Student: The target is an HTH hxlR-type domain-containing protein from Actinomycetota.

Target sequence: MEVTVSSCDVREVLDLVADKWSLFIVANLSDGPRRFTELKRAVDGVSQRMLTVTLRRLERDGILLRTVHAVMPPHVTYELTPLGTSLLHAAAPLIAWSNGNLEQVAAARAAYDAG

Starting minibinder: SLADRFEREAERAARLEEGVAAGNPEAKRELKRLRRKAKREFKRFRESGASPEELKRAREALDEFLDYVQYVVDENQ

Folding the sequences together gives this model.
């Protein structure tokens, strides 16, 4: 099967995962629904503002589902959609590469900065 | 207790929700002020040498409050 996709359309999807926070958020939803403060704590270094913006983008693009539970006070959770789970699986080799090459990348960066 | 205070602050935030929904900048500013205040109060409580049990209870109440404030902001952008 051949899928014809314009470079602009593909770039927009790739930009979703190229930002600093999206894959970290997606990975932290792998085990089930999370609340905003749970995600904020799990994604080291993310500001409240950046988490808010990123969650909206991911929701808008169908990667996660935001659920407002009808209780008082309202209870909000975020969880991966089937599309979001597919994205996580597609990104898994990249995450593994990153984990496996942390020291080599750090060493290269240090050598460059020293030169 | 600090946990009880955070629970009361959630009620105060609920009373601000109508103003935030109406676009009242004073209500939105007050809500954000309450959020900052709660975070500072918890930091001070942690530094005061509170017991692990007290910290757990206060953290849970803080998270409930912070999640509610985030909800109000998100629904009324």
């Amino acid at each position: 099967m051949e899928v014809t996709v314009s470079s602009c359309d593909v770039r927009e999807v790739l930009d979703l995962v190229a930002d600093k926070w999206s894959l970290f958020i997606v990975a932290n939803l792998s085990d089930g629904p999370r609340r905003f403060t749970e995600l904020k704590r799990a994604v080291d270094g993310v500001s409240q503002r950046m988490l808010t913006v990123t969650l909206r983008r991911l929701e808008r693009d169908g990667i996660l589902l935001r659920t407002v539970h009808a209780v008082m006070p309202p209870h909000v959770t975020y969880e991966l959609t089937p599309l979001g789970t597919s994205l996580l699986h597609a990104a898994a080799p990249l995450i593994a590469w990153s984990n496996g090459n942390l020291e080599q990348v750090a060493a290269a960066r240090a050598a460059y900065d020293a030169g | 207790s600090l946990a009880d205070r955070f629970e009361r602050e959630a009620e105060r935030a609920a009373r601000l929700e109508e103003g935030v929904a109406a676009g009242n900048p004073e209500a939105k500013r007050e809500l954000k002020r309450l959020r900052r205040k709660a975070k500072r109060e918890f930091k001070r409580f942690r530094e005061s040498g509170a017991s692990p049990e007290e910290l757990k209870r206060a953290r849970e109440a803080l998270d409930e409050f912070l999640d509610y404030v985030q909800y109000v902001v998100d629904e009324n952008q």

Tutor: Every structure and outcome here is predicted, and nothing is measured.

Student: In the first round, the binder takes leucine in place of Ala10, alanine in place of Arg57 and arginine in place of Glu64. How does its affinity compare with the start?

Tutor: It is predicted to outperform the start, and becomes the parent sequence, the design on which further replacements are made. In helix 1, Leu10 rests against target Pro73, which alanine does not steadily reach. In helix 3, position 64 gives up a salt bridge to target Arg35, while position 57 makes no lasting contact either way. The new hydrophobic contact may be what helps, but its effect is not isolated.

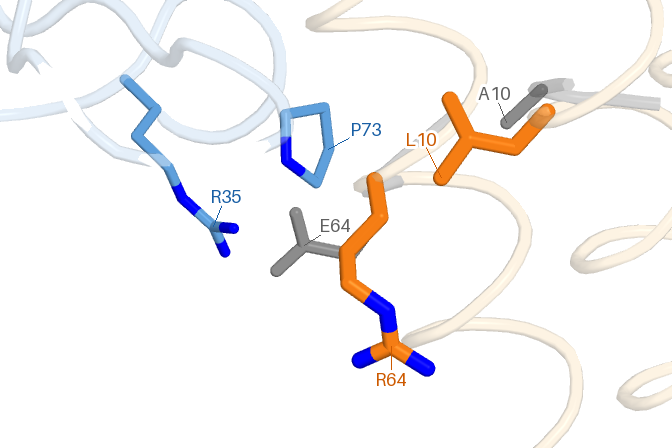
Arginine in place of Glu64 and leucine in place of Ala10, with old side chains gray, new ones orange, and target Arg35 and Pro73 blue. Only one of the repeated predictions is pictured each time, with dashes for its possible hydrogen bonds; the discussion ignores those that don't recur across predictions.

Student: How would you characterise valine in place of Ala14?

Tutor: Predicted binding improves, so valine is kept. Alanine at this helix 1 position has no steady partner, whereas valine grazes target Pro73, perhaps extending the nonpolar patch beside binder Leu10. Binder Gln77 also settles against target Arg56.

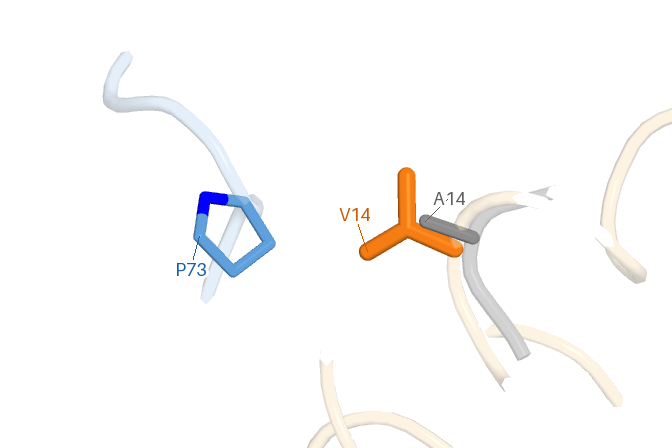
Valine in place of Ala14, with target Pro73.

Student: Would methionine in place of Leu2, histidine in place of Gln70 and arginine in place of Gln77 be a gain or a loss?

Tutor: A large predicted loss. Position 2 stays off the interface. In helix 3, His70 still lies against target Phe36, but trades glutamine's hydrogen bonds with target Gln48 and Thr52 for one with Tyr78. At the binder's tail, Arg77 loses the hold on target Arg56 and brings positive charge near target Arg66. Binder Asp74 also loses its salt bridge to Arg56, and new hydrogen bonds nearby apparently do not compensate.

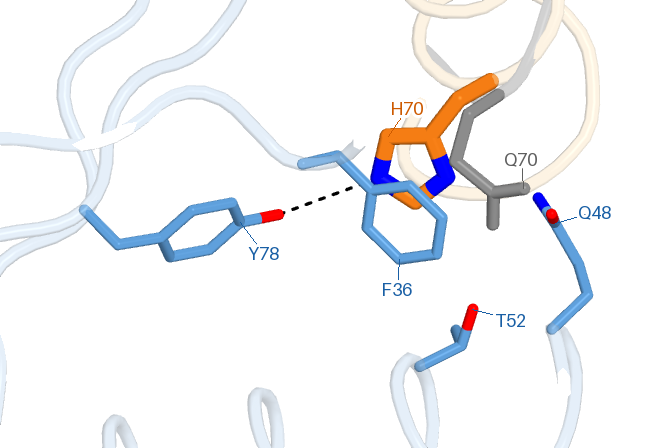
Histidine in place of Gln70, with target Phe36, Gln48, Thr52 and Tyr78.

Student: Is it deleterious to give the binder glutamate in place of Arg35, valine in place of Leu66 and glutamine in place of Glu75?

Tutor: Yes, the prediction is weaker binding. Glu35, in helix 2, hydrogen bonds to target Gln48 where arginine leans on it, and Val66 keeps leucine's contact with target Thr37. In helix 3, neutral Gln75 only brushes target Arg66, with which glutamate forms a salt bridge. That lost pairing is a plausible cause, though the other replacements may contribute.

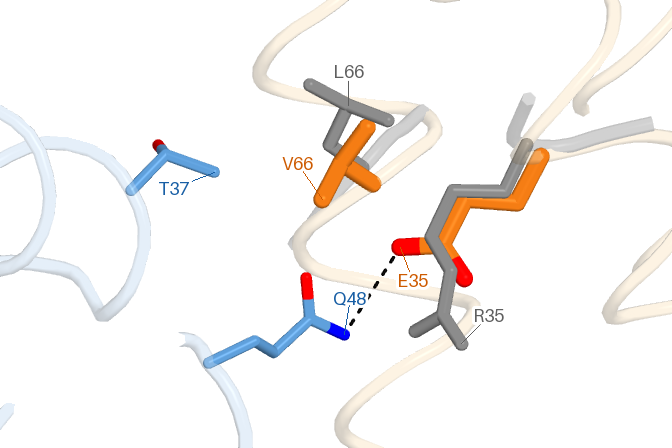
Valine in place of Leu66 and glutamate in place of binder Arg35, with target Thr37 and Gln48.

Student: Does binding survive isoleucine in place of Leu31, asparagine in place of Arg64 and arginine in place of Gln77 intact?

Tutor: No, it is predicted to weaken sharply. Position 31 remains out of contact, and Asn64 turns a glancing touch on target Arg35 into a hydrogen bond. Arg77, however, loses glutamine's hydrogen bond and packing with target Arg56, and sits close to both that residue and target Arg49. Repulsion between these positive charges is the likeliest explanation.

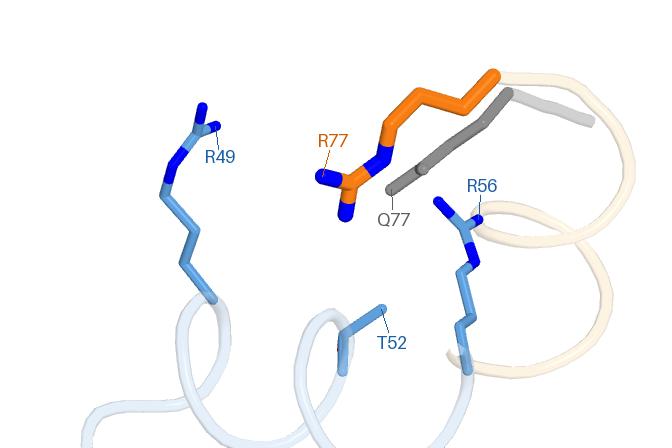
Arginine in place of Gln77, with target Arg49, Thr52 and Arg56.

Student: With glutamate in place of Pro25, asparagine in place of Arg35 and alanine in place of Lys56, does the binder hold less well than the parent sequence?

Tutor: No, it is predicted to bind better, and all three are carried forward. None of the new side chains steadily touches the target, and binder positions 35 and 77 stop packing against target Gln48 and Arg56, respectively. Binder Glu60 does gain a salt bridge to target Arg35. A more negative binder may suit this arginine-rich surface, but the contacts do not settle the cause.

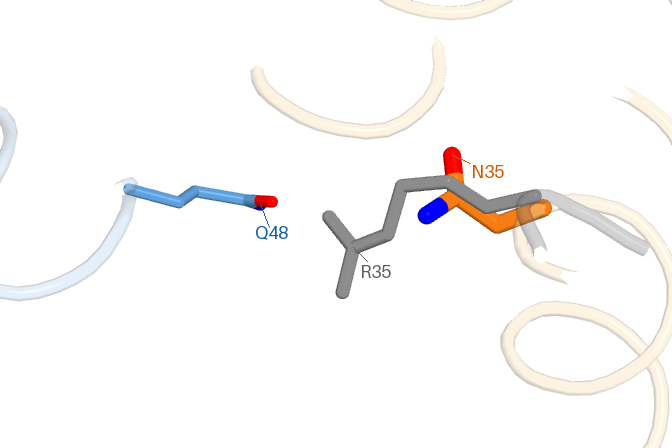
Asparagine in place of binder Arg35, with target Gln48.

Student: How does glutamate in place of Arg12 compare with the parent sequence in affinity?

Tutor: The predictions match closely, so Arg12 stays. Neither side chain engages the target from this spot in helix 1, which suggests that extra negative charge does not help just anywhere.

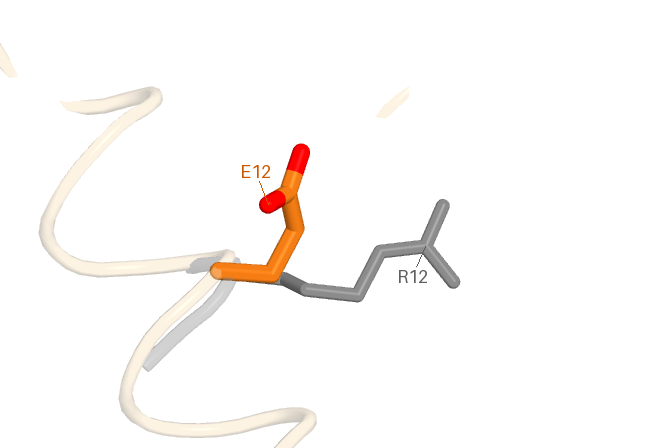
Glutamate in place of Arg12, with no target residue near enough to draw.

Student: What is the outcome of asparagine in place of Asp63, phenylalanine in place of Tyr71 and glutamate in place of Asp74?

Tutor: Predicted binding is severely impaired. All three lie in helix 3. Asn63 still touches target Thr37 but lacks the charge for aspartate's salt bridges to target Arg35 and Arg41. The longer Glu74 switches its salt bridge from target Arg56 to Arg66. Phe71 preserves the ring's contacts with target Val68, Pro74 and Val76, so suspicion falls mainly on the altered acids.

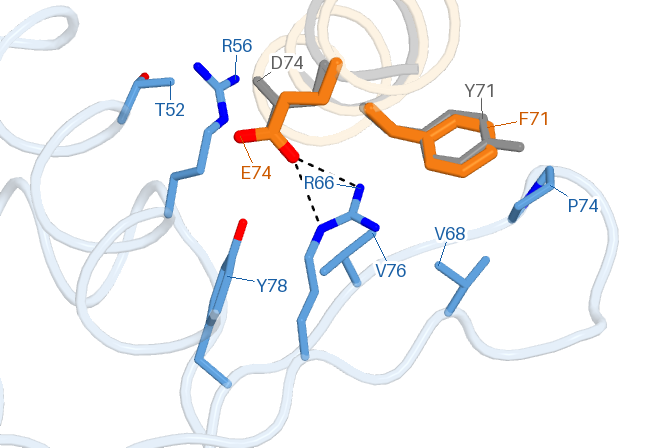
Phenylalanine in place of Tyr71 and glutamate in place of Asp74, with target Arg56, Arg66, Val68, Pro74 and Val76.

Student: Would histidine in place of Gln70, on its own, be a gain or a loss?

Tutor: A large loss in computed binding. The ring fits against target Phe36 and Gln48 and keeps a hydrogen bond to Thr52, but not glutamine's bond to Gln48. Binder Asp74 and Glu75 find new hydrogen bonds, while Asp74 loses its salt bridge to target Arg56. A rigid ring seems to disturb a polar network that the flexible amide fits.

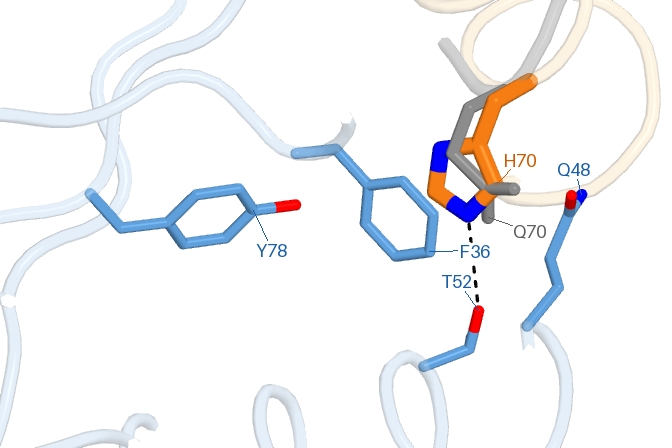
Histidine in place of Gln70, with target Phe36, Gln48, Thr52 and Tyr78.

Student: Is alanine in place of Gln70 deleterious?

Tutor: Yes, strongly so in the prediction. Alanine still touches target Phe36, but a methyl group cannot hydrogen bond to target Gln48 or Thr52. Binder Asp74 gains a salt bridge to target Arg66, apparently too little to make up for that.

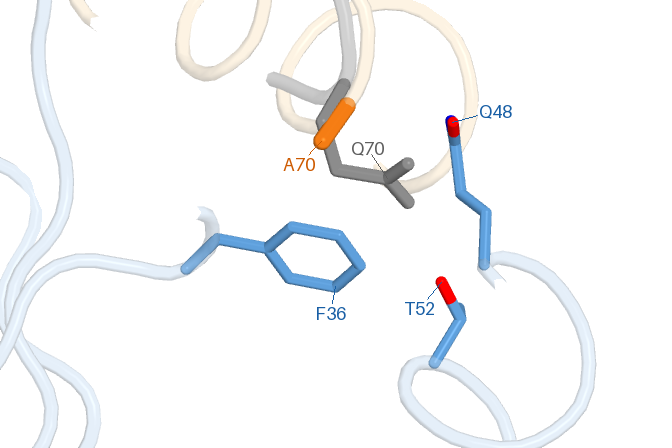
Alanine in place of Gln70, with target Phe36, Gln48 and Thr52.

Student: Does binding stay intact with aspartate in place of Gln70?

Tutor: No, it is expected to weaken greatly. Aspartate retains the contact with target Phe36 and the hydrogen bond to Gln48, but misses Thr52, and binder Val14 slips off target Pro73. Polarity alone seems insufficient: glutamine reaches farther and can donate hydrogen bonds as well as accept them.

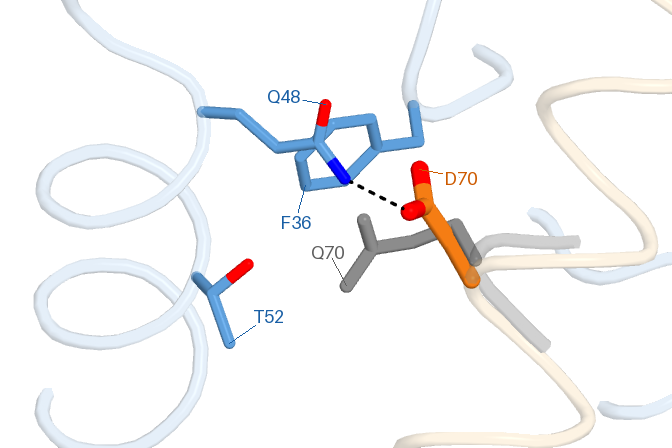
Aspartate in place of Gln70, with target Phe36, Gln48 and Thr52.

Student: Does a variant with proline in place of Ala50, histidine in place of Gln70 and arginine in place of Gln77 bind less well?

Tutor: Yes, less well by prediction. Position 50, in a loop, has no target partner before or after. His70 hydrogen bonds to target Tyr78 instead of Gln48 and Thr52, and Arg77 exchanges a hydrogen bond to target Arg56 for likely repulsion. The contacts do not explain why the drop is smaller than with histidine alone.

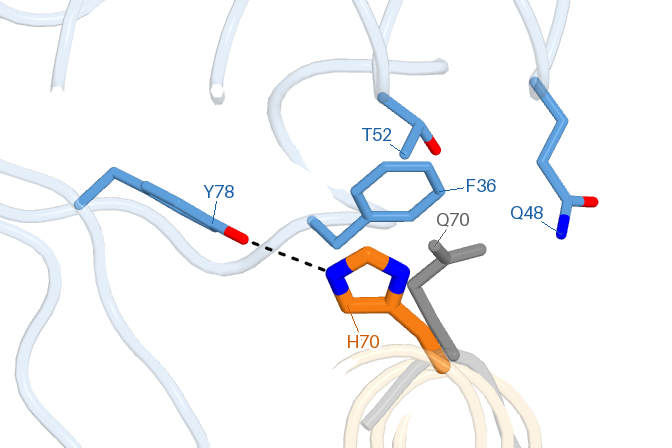
Histidine in place of Gln70, with target Phe36, Gln48, Thr52 and Tyr78.

Student: How does serine in place of Asp67 compare with the parent sequence?

Tutor: Its predicted affinity falls far short. Asp67, midway along helix 3, nestles against target Arg35 and Thr37, forming a salt bridge with the arginine and hydrogen bonds with the threonine's side chain and backbone. Serine is shorter and uncharged, so it probably cannot do all this. The variant cannot be placed reliably on the target, leaving its own contacts unknown.

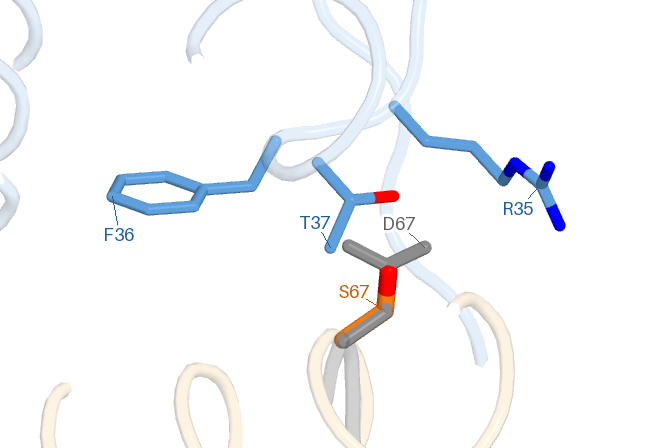
Serine in place of Asp67, overlaid on the parent sequence's pose, with target Arg35, Phe36 and Thr37.

Student: How would you characterise the round with threonine in place of Glu60, phenylalanine in place of Tyr71 and leucine in place of Asp74?

Tutor: Modelled binding is much impaired. Thr60 drops the salt bridge to target Arg35, while Phe71 packs as tyrosine does. Leu74 cannot pair with target Arg56 and merely skims it, along with target Thr52 and Arg66. Binder Leu66 also leaves target Thr37, and binder Asp67 loses its salt bridge. A hydrocarbon among arginines looks a poor fit, though the blame may be shared.

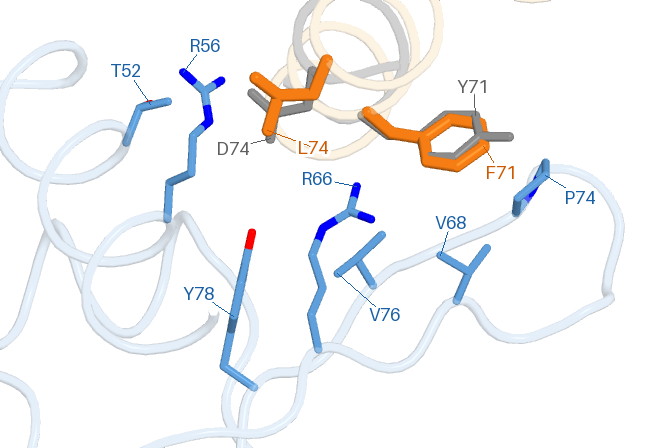
Phenylalanine in place of Tyr71 and leucine in place of Asp74, with target Thr52, Arg56, Arg66, Val68, Pro74 and Val76.

Student: Would tyrosine in place of Arg59, arginine in place of Glu60 and arginine in place of Gln70 be a gain or a loss?

Tutor: A heavy predicted loss, with no dependable bound arrangement. Removing Arg59 takes a like charge away from target Arg41, but Glu60's salt bridge and Gln70's amide go too. The bulky, positive Arg70 may fit poorly beside target Phe36, Gln48 and Thr52, although this round cannot single it out.

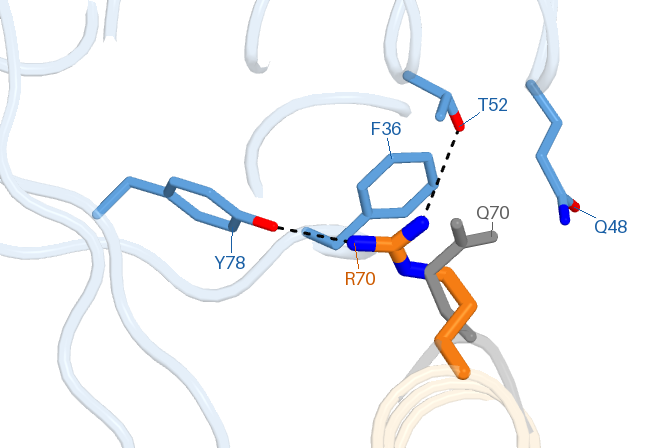
Arginine in place of Gln70, with target Phe36, Gln48, Thr52 and Tyr78.

Student: Is lysine in place of Glu60 deleterious?

Tutor: No, it is predicted to be about neutral, and the parent sequence stands. The salt bridge to target Arg35 disappears, and lysine finds no steady partner. That bridge appears dispensable, perhaps because binder Asp63 and Asp67 already pair with the same arginine.

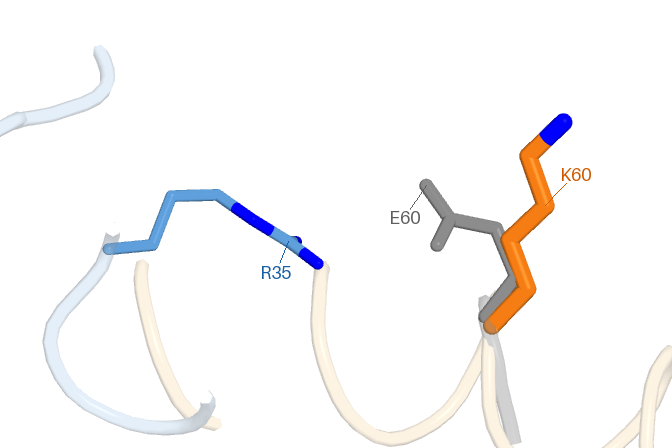
Lysine in place of Glu60, with target Arg35.

Student: Does binding survive arginine in place of Asp63, lysine in place of Arg64 and phenylalanine in place of Tyr71 intact?

Tutor: No, computed binding weakens drastically, and the variant's position on the target is uncertain. Lys64 keeps the charge of a residue that only grazes target Arg35, and Phe71 keeps an aromatic ring. Arg63 reverses a charge that pairs with target Arg35 and Arg41, making it the leading suspect.

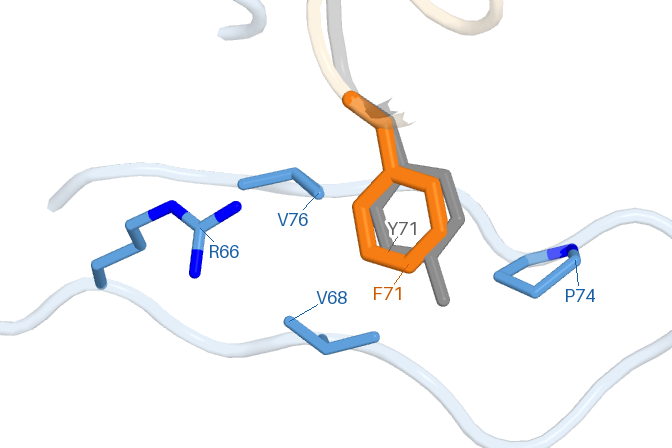
Phenylalanine in place of Tyr71, overlaid on the parent sequence's pose, with target Arg66, Val68, Pro74 and Val76.

Student: With methionine in place of Arg59 and arginine in place of both Gln70 and Tyr71, does the variant bind less well?

Tutor: Yes, far less well in the prediction, and no trustworthy complex emerges. In the parent sequence, Arg59 leans on target Arg41, Gln70 supplies hydrogen bonds, and Tyr71 covers target Val68, Pro74 and Val76. The arginines probably spoil both the polar fit and the nonpolar cover, while adding positive charge opposite a positive surface.

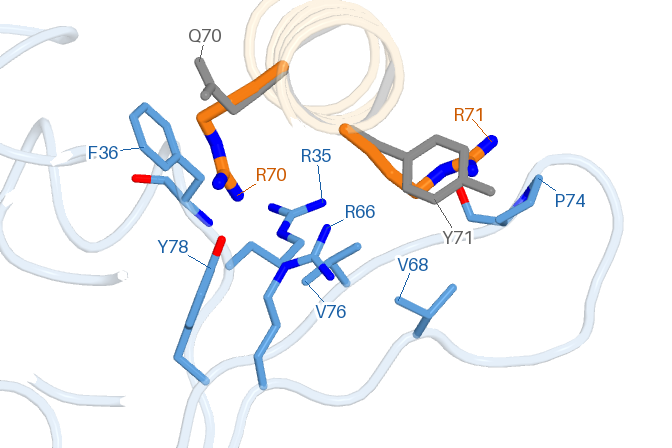
Arginine in place of Tyr71 and Gln70, overlaid on the parent sequence's pose, with target Phe36, Arg66, Val68, Pro74 and Val76.

Student: How does glycine in place of Ala61 compare with the parent sequence?

Tutor: It is a close match in predicted affinity, so alanine stays. Neither residue makes a lasting target contact. Glycine tends to loosen helices, but no clear cost shows at this point in helix 3.

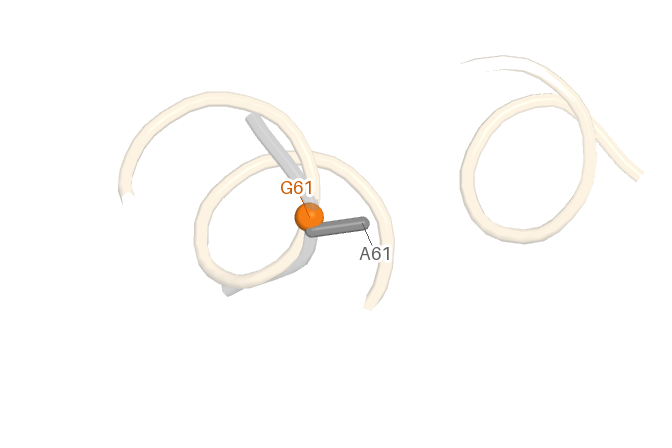
Glycine in place of Ala61, with no target residue near enough to draw.

Student: Which design comes out best overall?

Tutor: The parent sequence from the sixth round, predicted to bind far better than the start. It carries Leu10, Val14, Glu25, Asn35, Ala56, Ala57 and Arg64.

Final sequence: SLADRFERELERAVRLEEGVAAGNEEAKRELKRLNRKAKREFKRFRESGASPEELAAAREALDRFLDYVQYVVDENQ

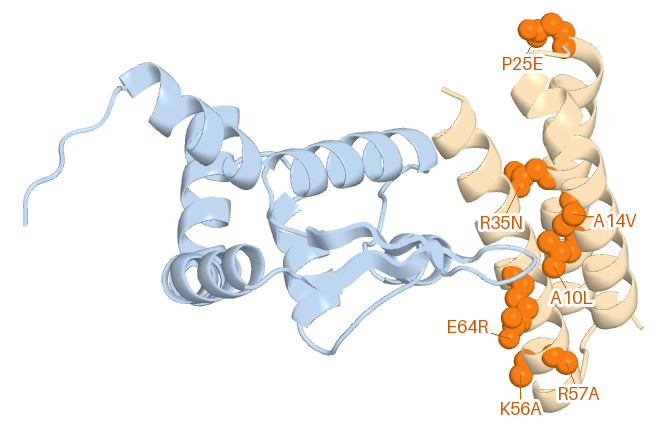
The whole final complex, with the target pale blue, the binder pale orange and side chains that differ from the start as orange spheres.

Student: What does this target want from a binder?

Tutor: The predictions favor an acidic face on helix 3 opposite the target's arginines: Asp63 for target Arg35 and Arg41, Asp67 for Arg35 and Thr37, Asp74 for Arg56, and Glu75 for Arg66. They also favor glutamine at binder position 70, lying against target Phe36 and hydrogen bonding to Gln48 and Thr52. Single replacements make the case firmest for Asp67 and Gln70, while the others rest on combined changes.

Nonpolar contacts complete the modelled interface. Binder Leu66 meets target Thr37, binder Leu10 and Val14 meet target Pro73, and the ring of binder Tyr71 covers target Val68, Pro74 and Val76. Whether its hydroxyl matters remains open, since phenylalanine never appears alone.

Binder positions 12, 60 and 61 tolerate the single replacements tried. The predictions argue against serine at 67 and against histidine, alanine or aspartate at 70. With less certainty, they also favor keeping the acids at 63, 74 and 75, and avoiding arginine at 63, 70, 71 and 77.